Student: The target is the ribonuclease P protein component from Flavobacteriales.

Target sequence: MSDNCFPKEEKLISRKQIRYLFSEGKRFYKHPINIIYCNSEVKLERGVQILIGASKKRFKKAYQRNKIKRLLREAYRLERKKFHEKSPPLYIGFLYANNKIESLDFLRIVIKEALNIISQEIKS

Starting minibinder: MSKFEKALENSEDFEEQLKKFLKRMGLKVAYFGNFRFKYEDGKIKLYYNGKPYPIKEVAKEFAKYIKEHGLEELFEEQ

Predicted starting complex, target first:
């Protein structure tokens, strides 16, 4: 029924927090995803909250955007466990930036590596 | 031959294409497979497998990667 049951506590939905992420977040590109991340230094203690997006510029049809967002959510769900175990509270945006919809296996590798990059940057 | 491939014949043109990519995307660093490049102090630093290299030494291998993966349009201006 619902393709990806994504826990509410893991969704970044506050307009203020989303604005903060885009204005203050650190950015890198791990092809084919733009990654933005920052500490969630809001007084409410929350784990990792994510935003997943797909460009209307690159995907004109809504079903294409929905498909890639579902793949990204699933890739994240499959790779997040080790990251969540040691992560401080974070906001992370995964913004798909390519015309080709990659496979789940490909996106899992990209997401895993992106999370490793974030982990290394946070520890230093 | 694409504009990106032609730029590989000149290291300054190649570096400029990487700068334009980062600026257009609002980025300081990008990863493509085992390649990483970043913009620092007005210059592009290029890494392959985590080691820094002069752009001239790795430009052909990076272009080959871009071509093999069909990514040329990411670097062409609109």

Tutor: All structures here are predictions, and every effect on binding is computed rather than measured.

Student: What does L71A do, in the binder's fourth helix?

Tutor: It ranks far better and becomes the best design so far. L71 packs against target H31, whereas alanine only grazes H31 and N98. Nearby, new hydrogen bonds join binder H69 to target E102, and the backbones of binder E68 and G70 to target K100 and N98, respectively. The smaller side chain probably lets this stretch settle closer.

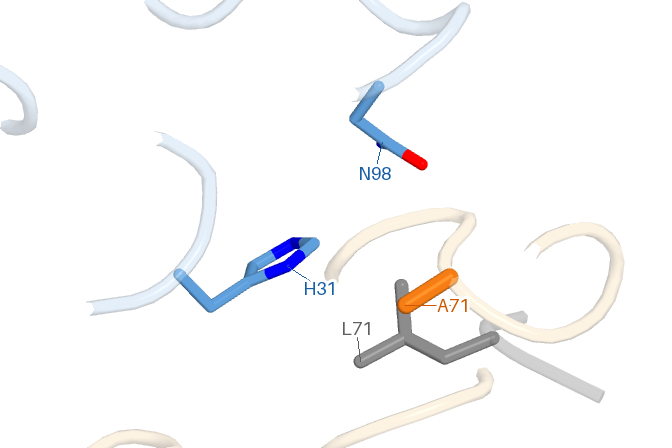
L71A beside target H31 and N98, with the old side chain gray, the new one orange and target residues blue. Dashes in these pictures mark polar contacts in a single prediction; a bond that most other predictions lack is treated as absent in the text.

Student: Next come M25W, in the second helix, and L27K, in the following loop.

Tutor: The pair ranks far worse. M25 packs on target Y29, and L27 on target R27, F28 and Y29, but the variant has no reliable placement. Tryptophan may be too bulky, or lysine unwelcome beside arginine; this round cannot separate them.

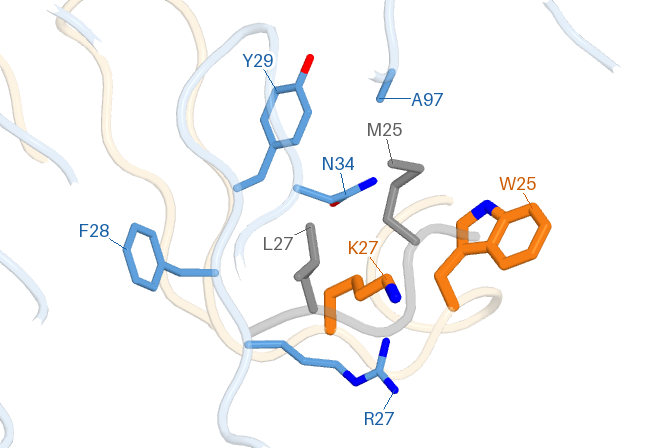
M25W and L27K overlaid on the earlier pose, near target R27, F28 and Y29.

Student: And M25F alone?

Tutor: Far worse as well. The flexible methionine rests on target Y29, and with a rigid ring in its place the model finds no convincing complex. The contacts do not say why.

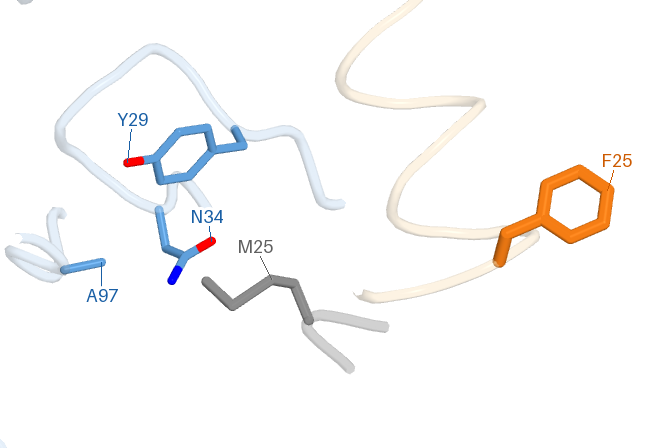
M25F overlaid on the earlier pose, near target Y29, N34 and A97.

Student: How about A30R, in the first strand, with L74V, in the fourth helix?

Tutor: Together they rank far worse. Both original residues lie against target Y29, and the variant's position is uncertain. Arginine might crowd that ring, or valine might weaken the helix.

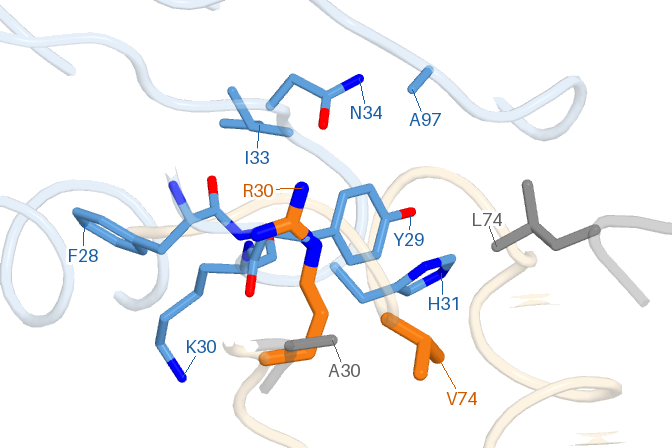
A30R and L74V overlaid on the earlier pose, around target Y29, K30 and H31.

Student: What happens with G33Y, just past that strand?

Tutor: The design ranks far worse. Glycine only brushes target K30, and the tyrosine version cannot be placed with confidence. Glycine permits unusual backbone angles, which this loop may need.

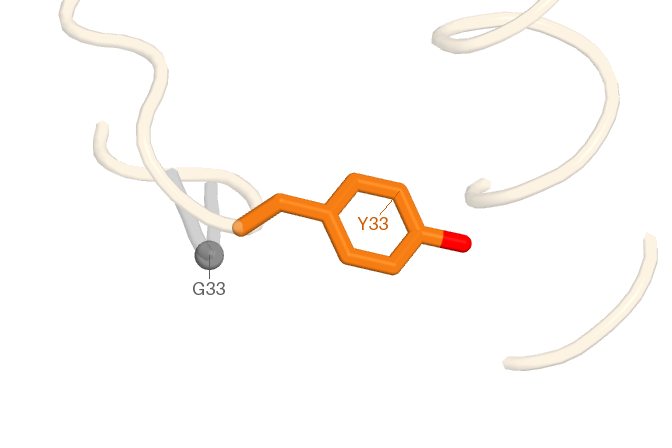
G33Y overlaid on the earlier pose, with no target residue close enough to draw.

Student: What about E77K, near the binder's end?

Tutor: That ranks far worse. E77 forms a salt bridge with target R58, and no dependable complex emerges with lysine. Turning attraction into repulsion is the likely cause.

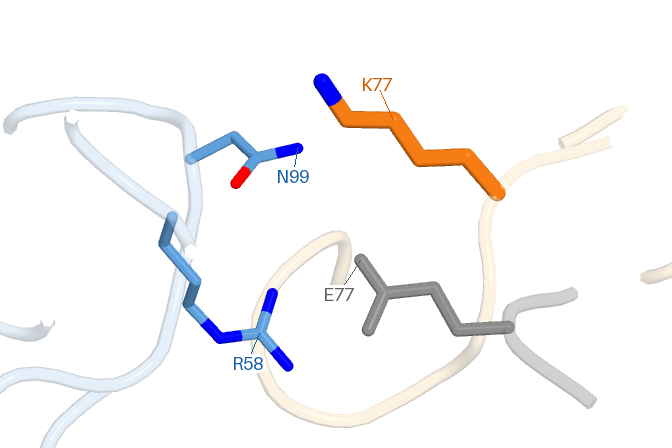
E77K overlaid on the earlier pose, near target R58 and N99.

Student: And F32E, in the first strand?

Tutor: Again, far worse. F32 packs against target Y29 and H31, while the glutamate variant has no clear binding position. A charged group is presumably a poor substitute for a ring among other rings.

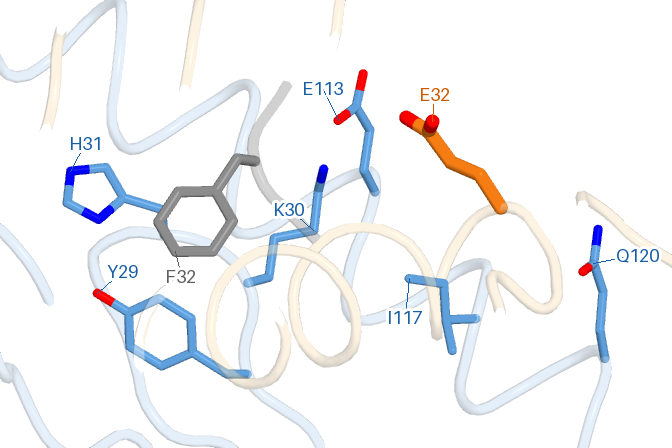
F32E overlaid on the earlier pose, near target Y29, K30 and H31.

Student: How do G70E, in a loop, and E73Q, in the fourth helix, fare?

Tutor: They rank better, and both join L71A in the best design so far. E70 keeps glycine's backbone hydrogen bond to target N98 and adds packing on target K100. Q73 hydrogen-bonds to N98, where E73 reached target N99. Binder H69 also gains packing on target H31. The added contact may help, but neither mutation can take the credit alone.

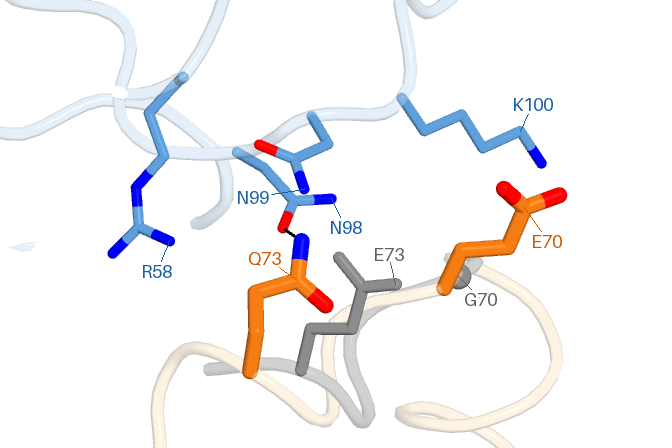
G70E and E73Q beside target N98, N99 and K100.

Student: What does L74K do to that design?

Tutor: It ranks far worse. Leucine lightly touches target Y29, H31, R58, A97 and N98. Lysine packs on Y29 and hydrogen-bonds to the A97 backbone, but brings a positive charge close to R58. Despite small gains elsewhere, binder M25 loses its packing on Y29, and binder H69 on H31. Repulsion and those losses plausibly outweigh the new contacts.

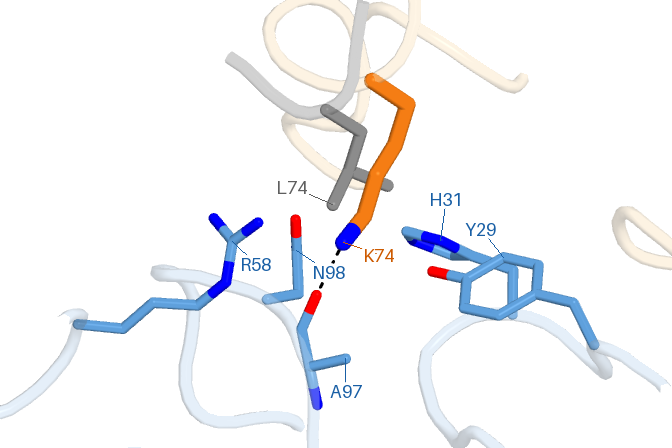
L74K among target Y29, H31, R58, A97 and N98.

Student: And an uncharged residue there, L74F?

Tutor: That too ranks far worse. The ring packs more fully than leucine on target H31, A97 and N98, yet binder H69 again loses its packing on H31. Both replacements may disturb their neighbors, so more contact at one position need not help.

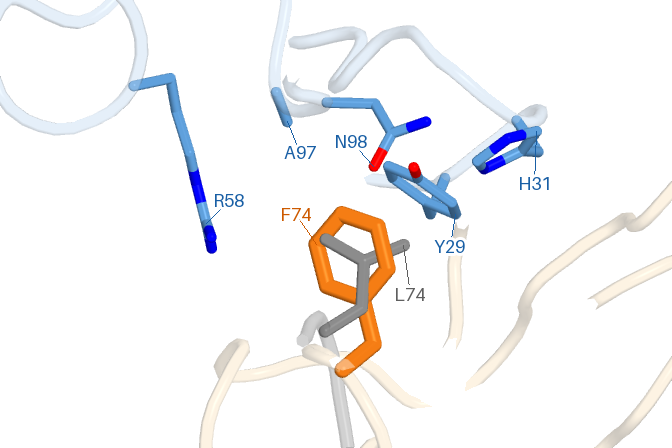
L74F among target H31, A97 and N98.

Student: Next are Y31D, in the first strand, and H69D, in the third helix.

Tutor: The result ranks far worse. Y31 packs on target F28, K30 and I117, and its backbone pairs with target Y29 and H31. Binder H69 packs on target H31 and F106 and hydrogen-bonds to N98 and E102. With both rings gone, the placement is unreliable. Lost packing could be responsible, as could an acid facing E102.

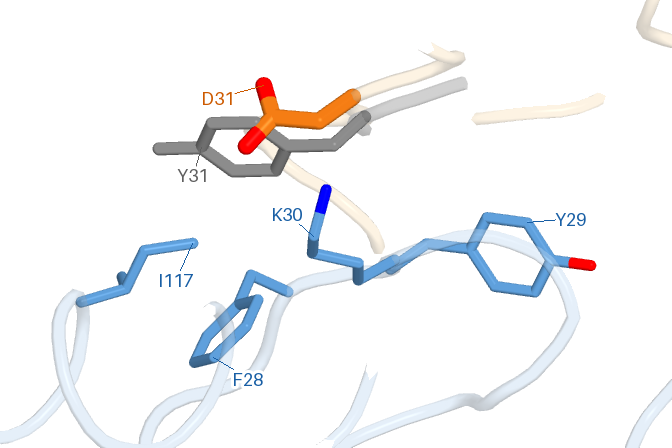
Y31D overlaid on the earlier pose, near target F28, Y29, K30 and I117.

Student: What about L27V?

Tutor: It ranks better and is carried forward. Valine packs on target R27, F28 and Y29 just as leucine does, and binder M25 gains a backbone hydrogen bond to target N34. Perhaps the shorter side chain lets the loop sit more snugly.

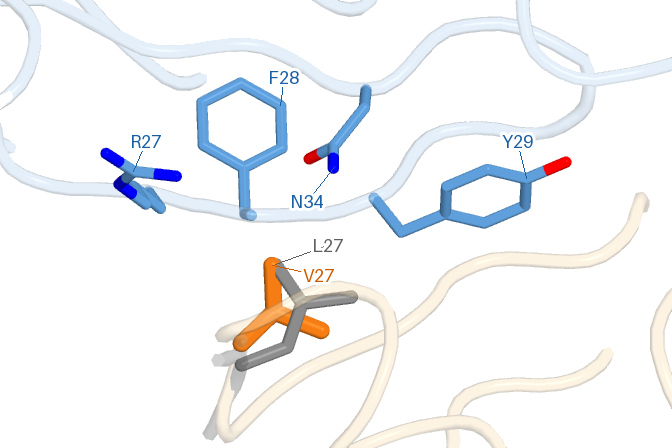
L27V beside target R27, F28, Y29 and N34.

Student: And A30P with L74I?

Tutor: This combination ranks far worse. It replaces the alanine on target Y29 and the lightly touching leucine, leaving no trustworthy complex. Proline lacks a backbone NH and could distort the strand, though isoleucine's different branching may also matter.

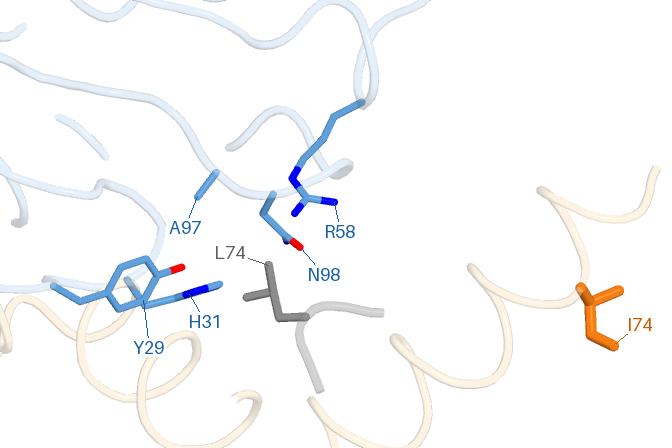
L74I overlaid on the earlier pose, near target Y29, H31, R58, A97 and N98.

Student: How does H69Y do?

Tutor: It ranks worse. Tyrosine keeps the packing on target F106 but loses histidine's contacts with target H31, N98 and E102. Binder V29 gains packing on target F28, while binder M25, Y65 and E68 lose contacts with target N34, H31 and K100, respectively. Histidine's compact, polar ring seems the better match.

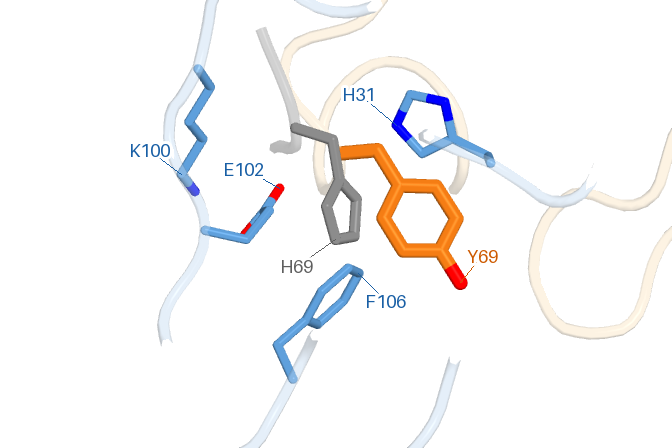
H69Y near target H31, K100, E102 and F106.

Student: What if M25F returns, now with Q73K?

Tutor: The ranking is about the same, so neither is kept. F25 packs on target Y29, N34 and A97 like methionine, without the backbone bond to N34. By now Q73 only skims target R58 and N99, and lysine skims just N99. Binder Y65 loses its packing on target H31. Given the earlier M25F result, tolerance for this ring apparently depends on the surrounding sequence.

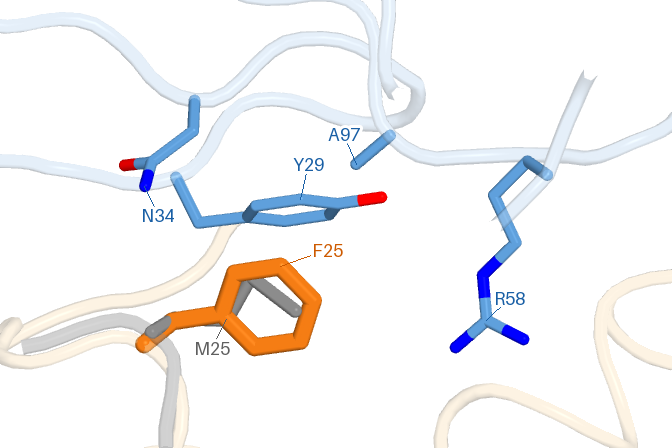
M25F beside target Y29, N34 and A97.

Student: And M25F with Y31I?

Tutor: There is little change, and the best design so far stands. F25 packs as in the previous round. Isoleucine gives up tyrosine's packing on target F28 and I117, but keeps target K30 and the backbone bonds to target Y29 and H31. That strand pairing may matter more than the ring.

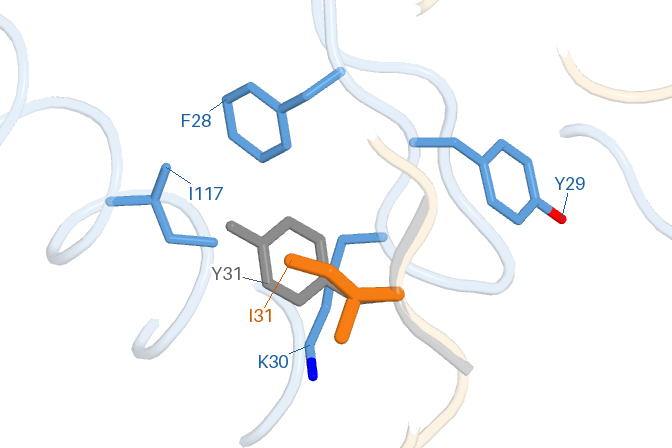
Y31I near target F28, Y29, K30 and I117.

Student: What about Y31I with D13A, in the second helix?

Tutor: It ranks about level and is not adopted. Neither residue at binder position 13 touches the target steadily, and I31 again preserves the backbone pairing. Isoleucine favors strands, which may explain why it is tolerated.

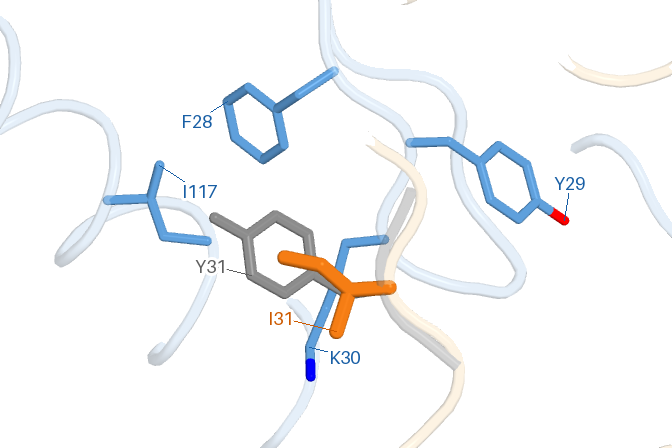
Y31I beside target F28, Y29, K30 and I117.

Student: And E70K?

Tutor: The ranking hardly moves, so E70 stays. Lysine still packs on target K100, though the backbone bond to target N98 disappears. A negative charge here therefore seems unnecessary.

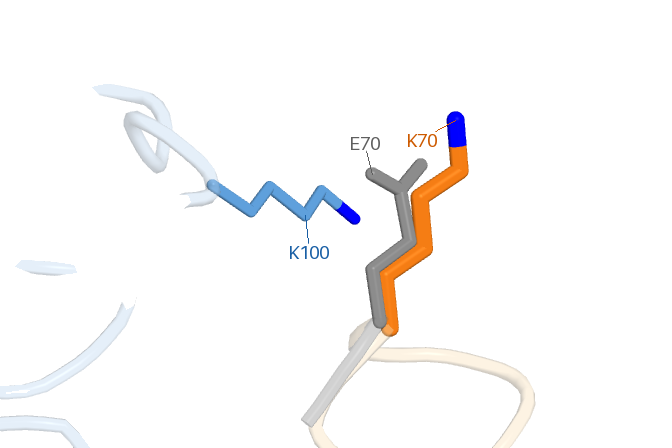
E70K beside target K100.

Student: Which design is best overall, and what does this target want?

Tutor: The best carries L27V, G70E, L71A and E73Q. It ranks far better than the start, with a confidently predicted interface.

Final sequence: MSKFEKALENSEDFEEQLKKFLKRMGVKVAYFGNFRFKYEDGKIKLYYNGKPYPIKEVAKEFAKYIKEHEAEQLFEEQ

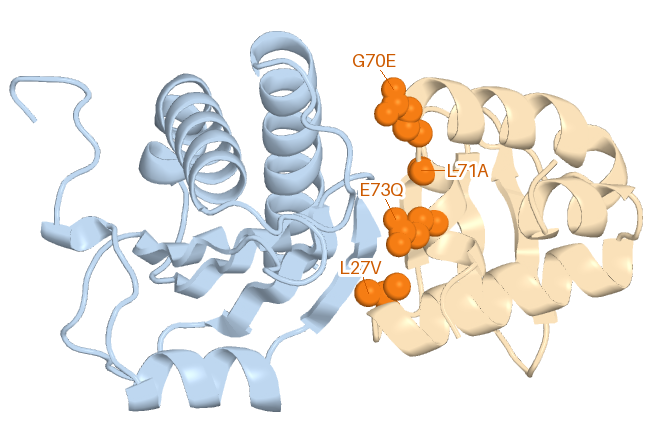
The final complex, with the target pale blue, the binder pale orange and side chains that differ from the start as orange spheres.

Tutor: The predictions favor a binder strand that pairs, through V29 and Y31, with the backbone of target Y29 and H31. Nonpolar binder residues F21, M25, V27, A30 and F32 surround target Y29. Valine is preferred to leucine at binder position 27, and position 31 accepts tyrosine or isoleucine.

In the second patch, they favor binder H69, reaching target H31, N98, E102 and F106, with a small alanine at 71, leucine at 74 and an acid at 77 facing target R58. Binder positions 70 and 73 appear more forgiving.

They argue against positive charge at binder positions 74 and 77, larger rings at 69 and 74, an acid at 32 and tyrosine in place of G33. Phenylalanine at 25 is neutral at best. M25W, L27K, A30R, A30P, Y31D, H69D, L74V and L74I deserve caution, although each fares badly only as part of a pair.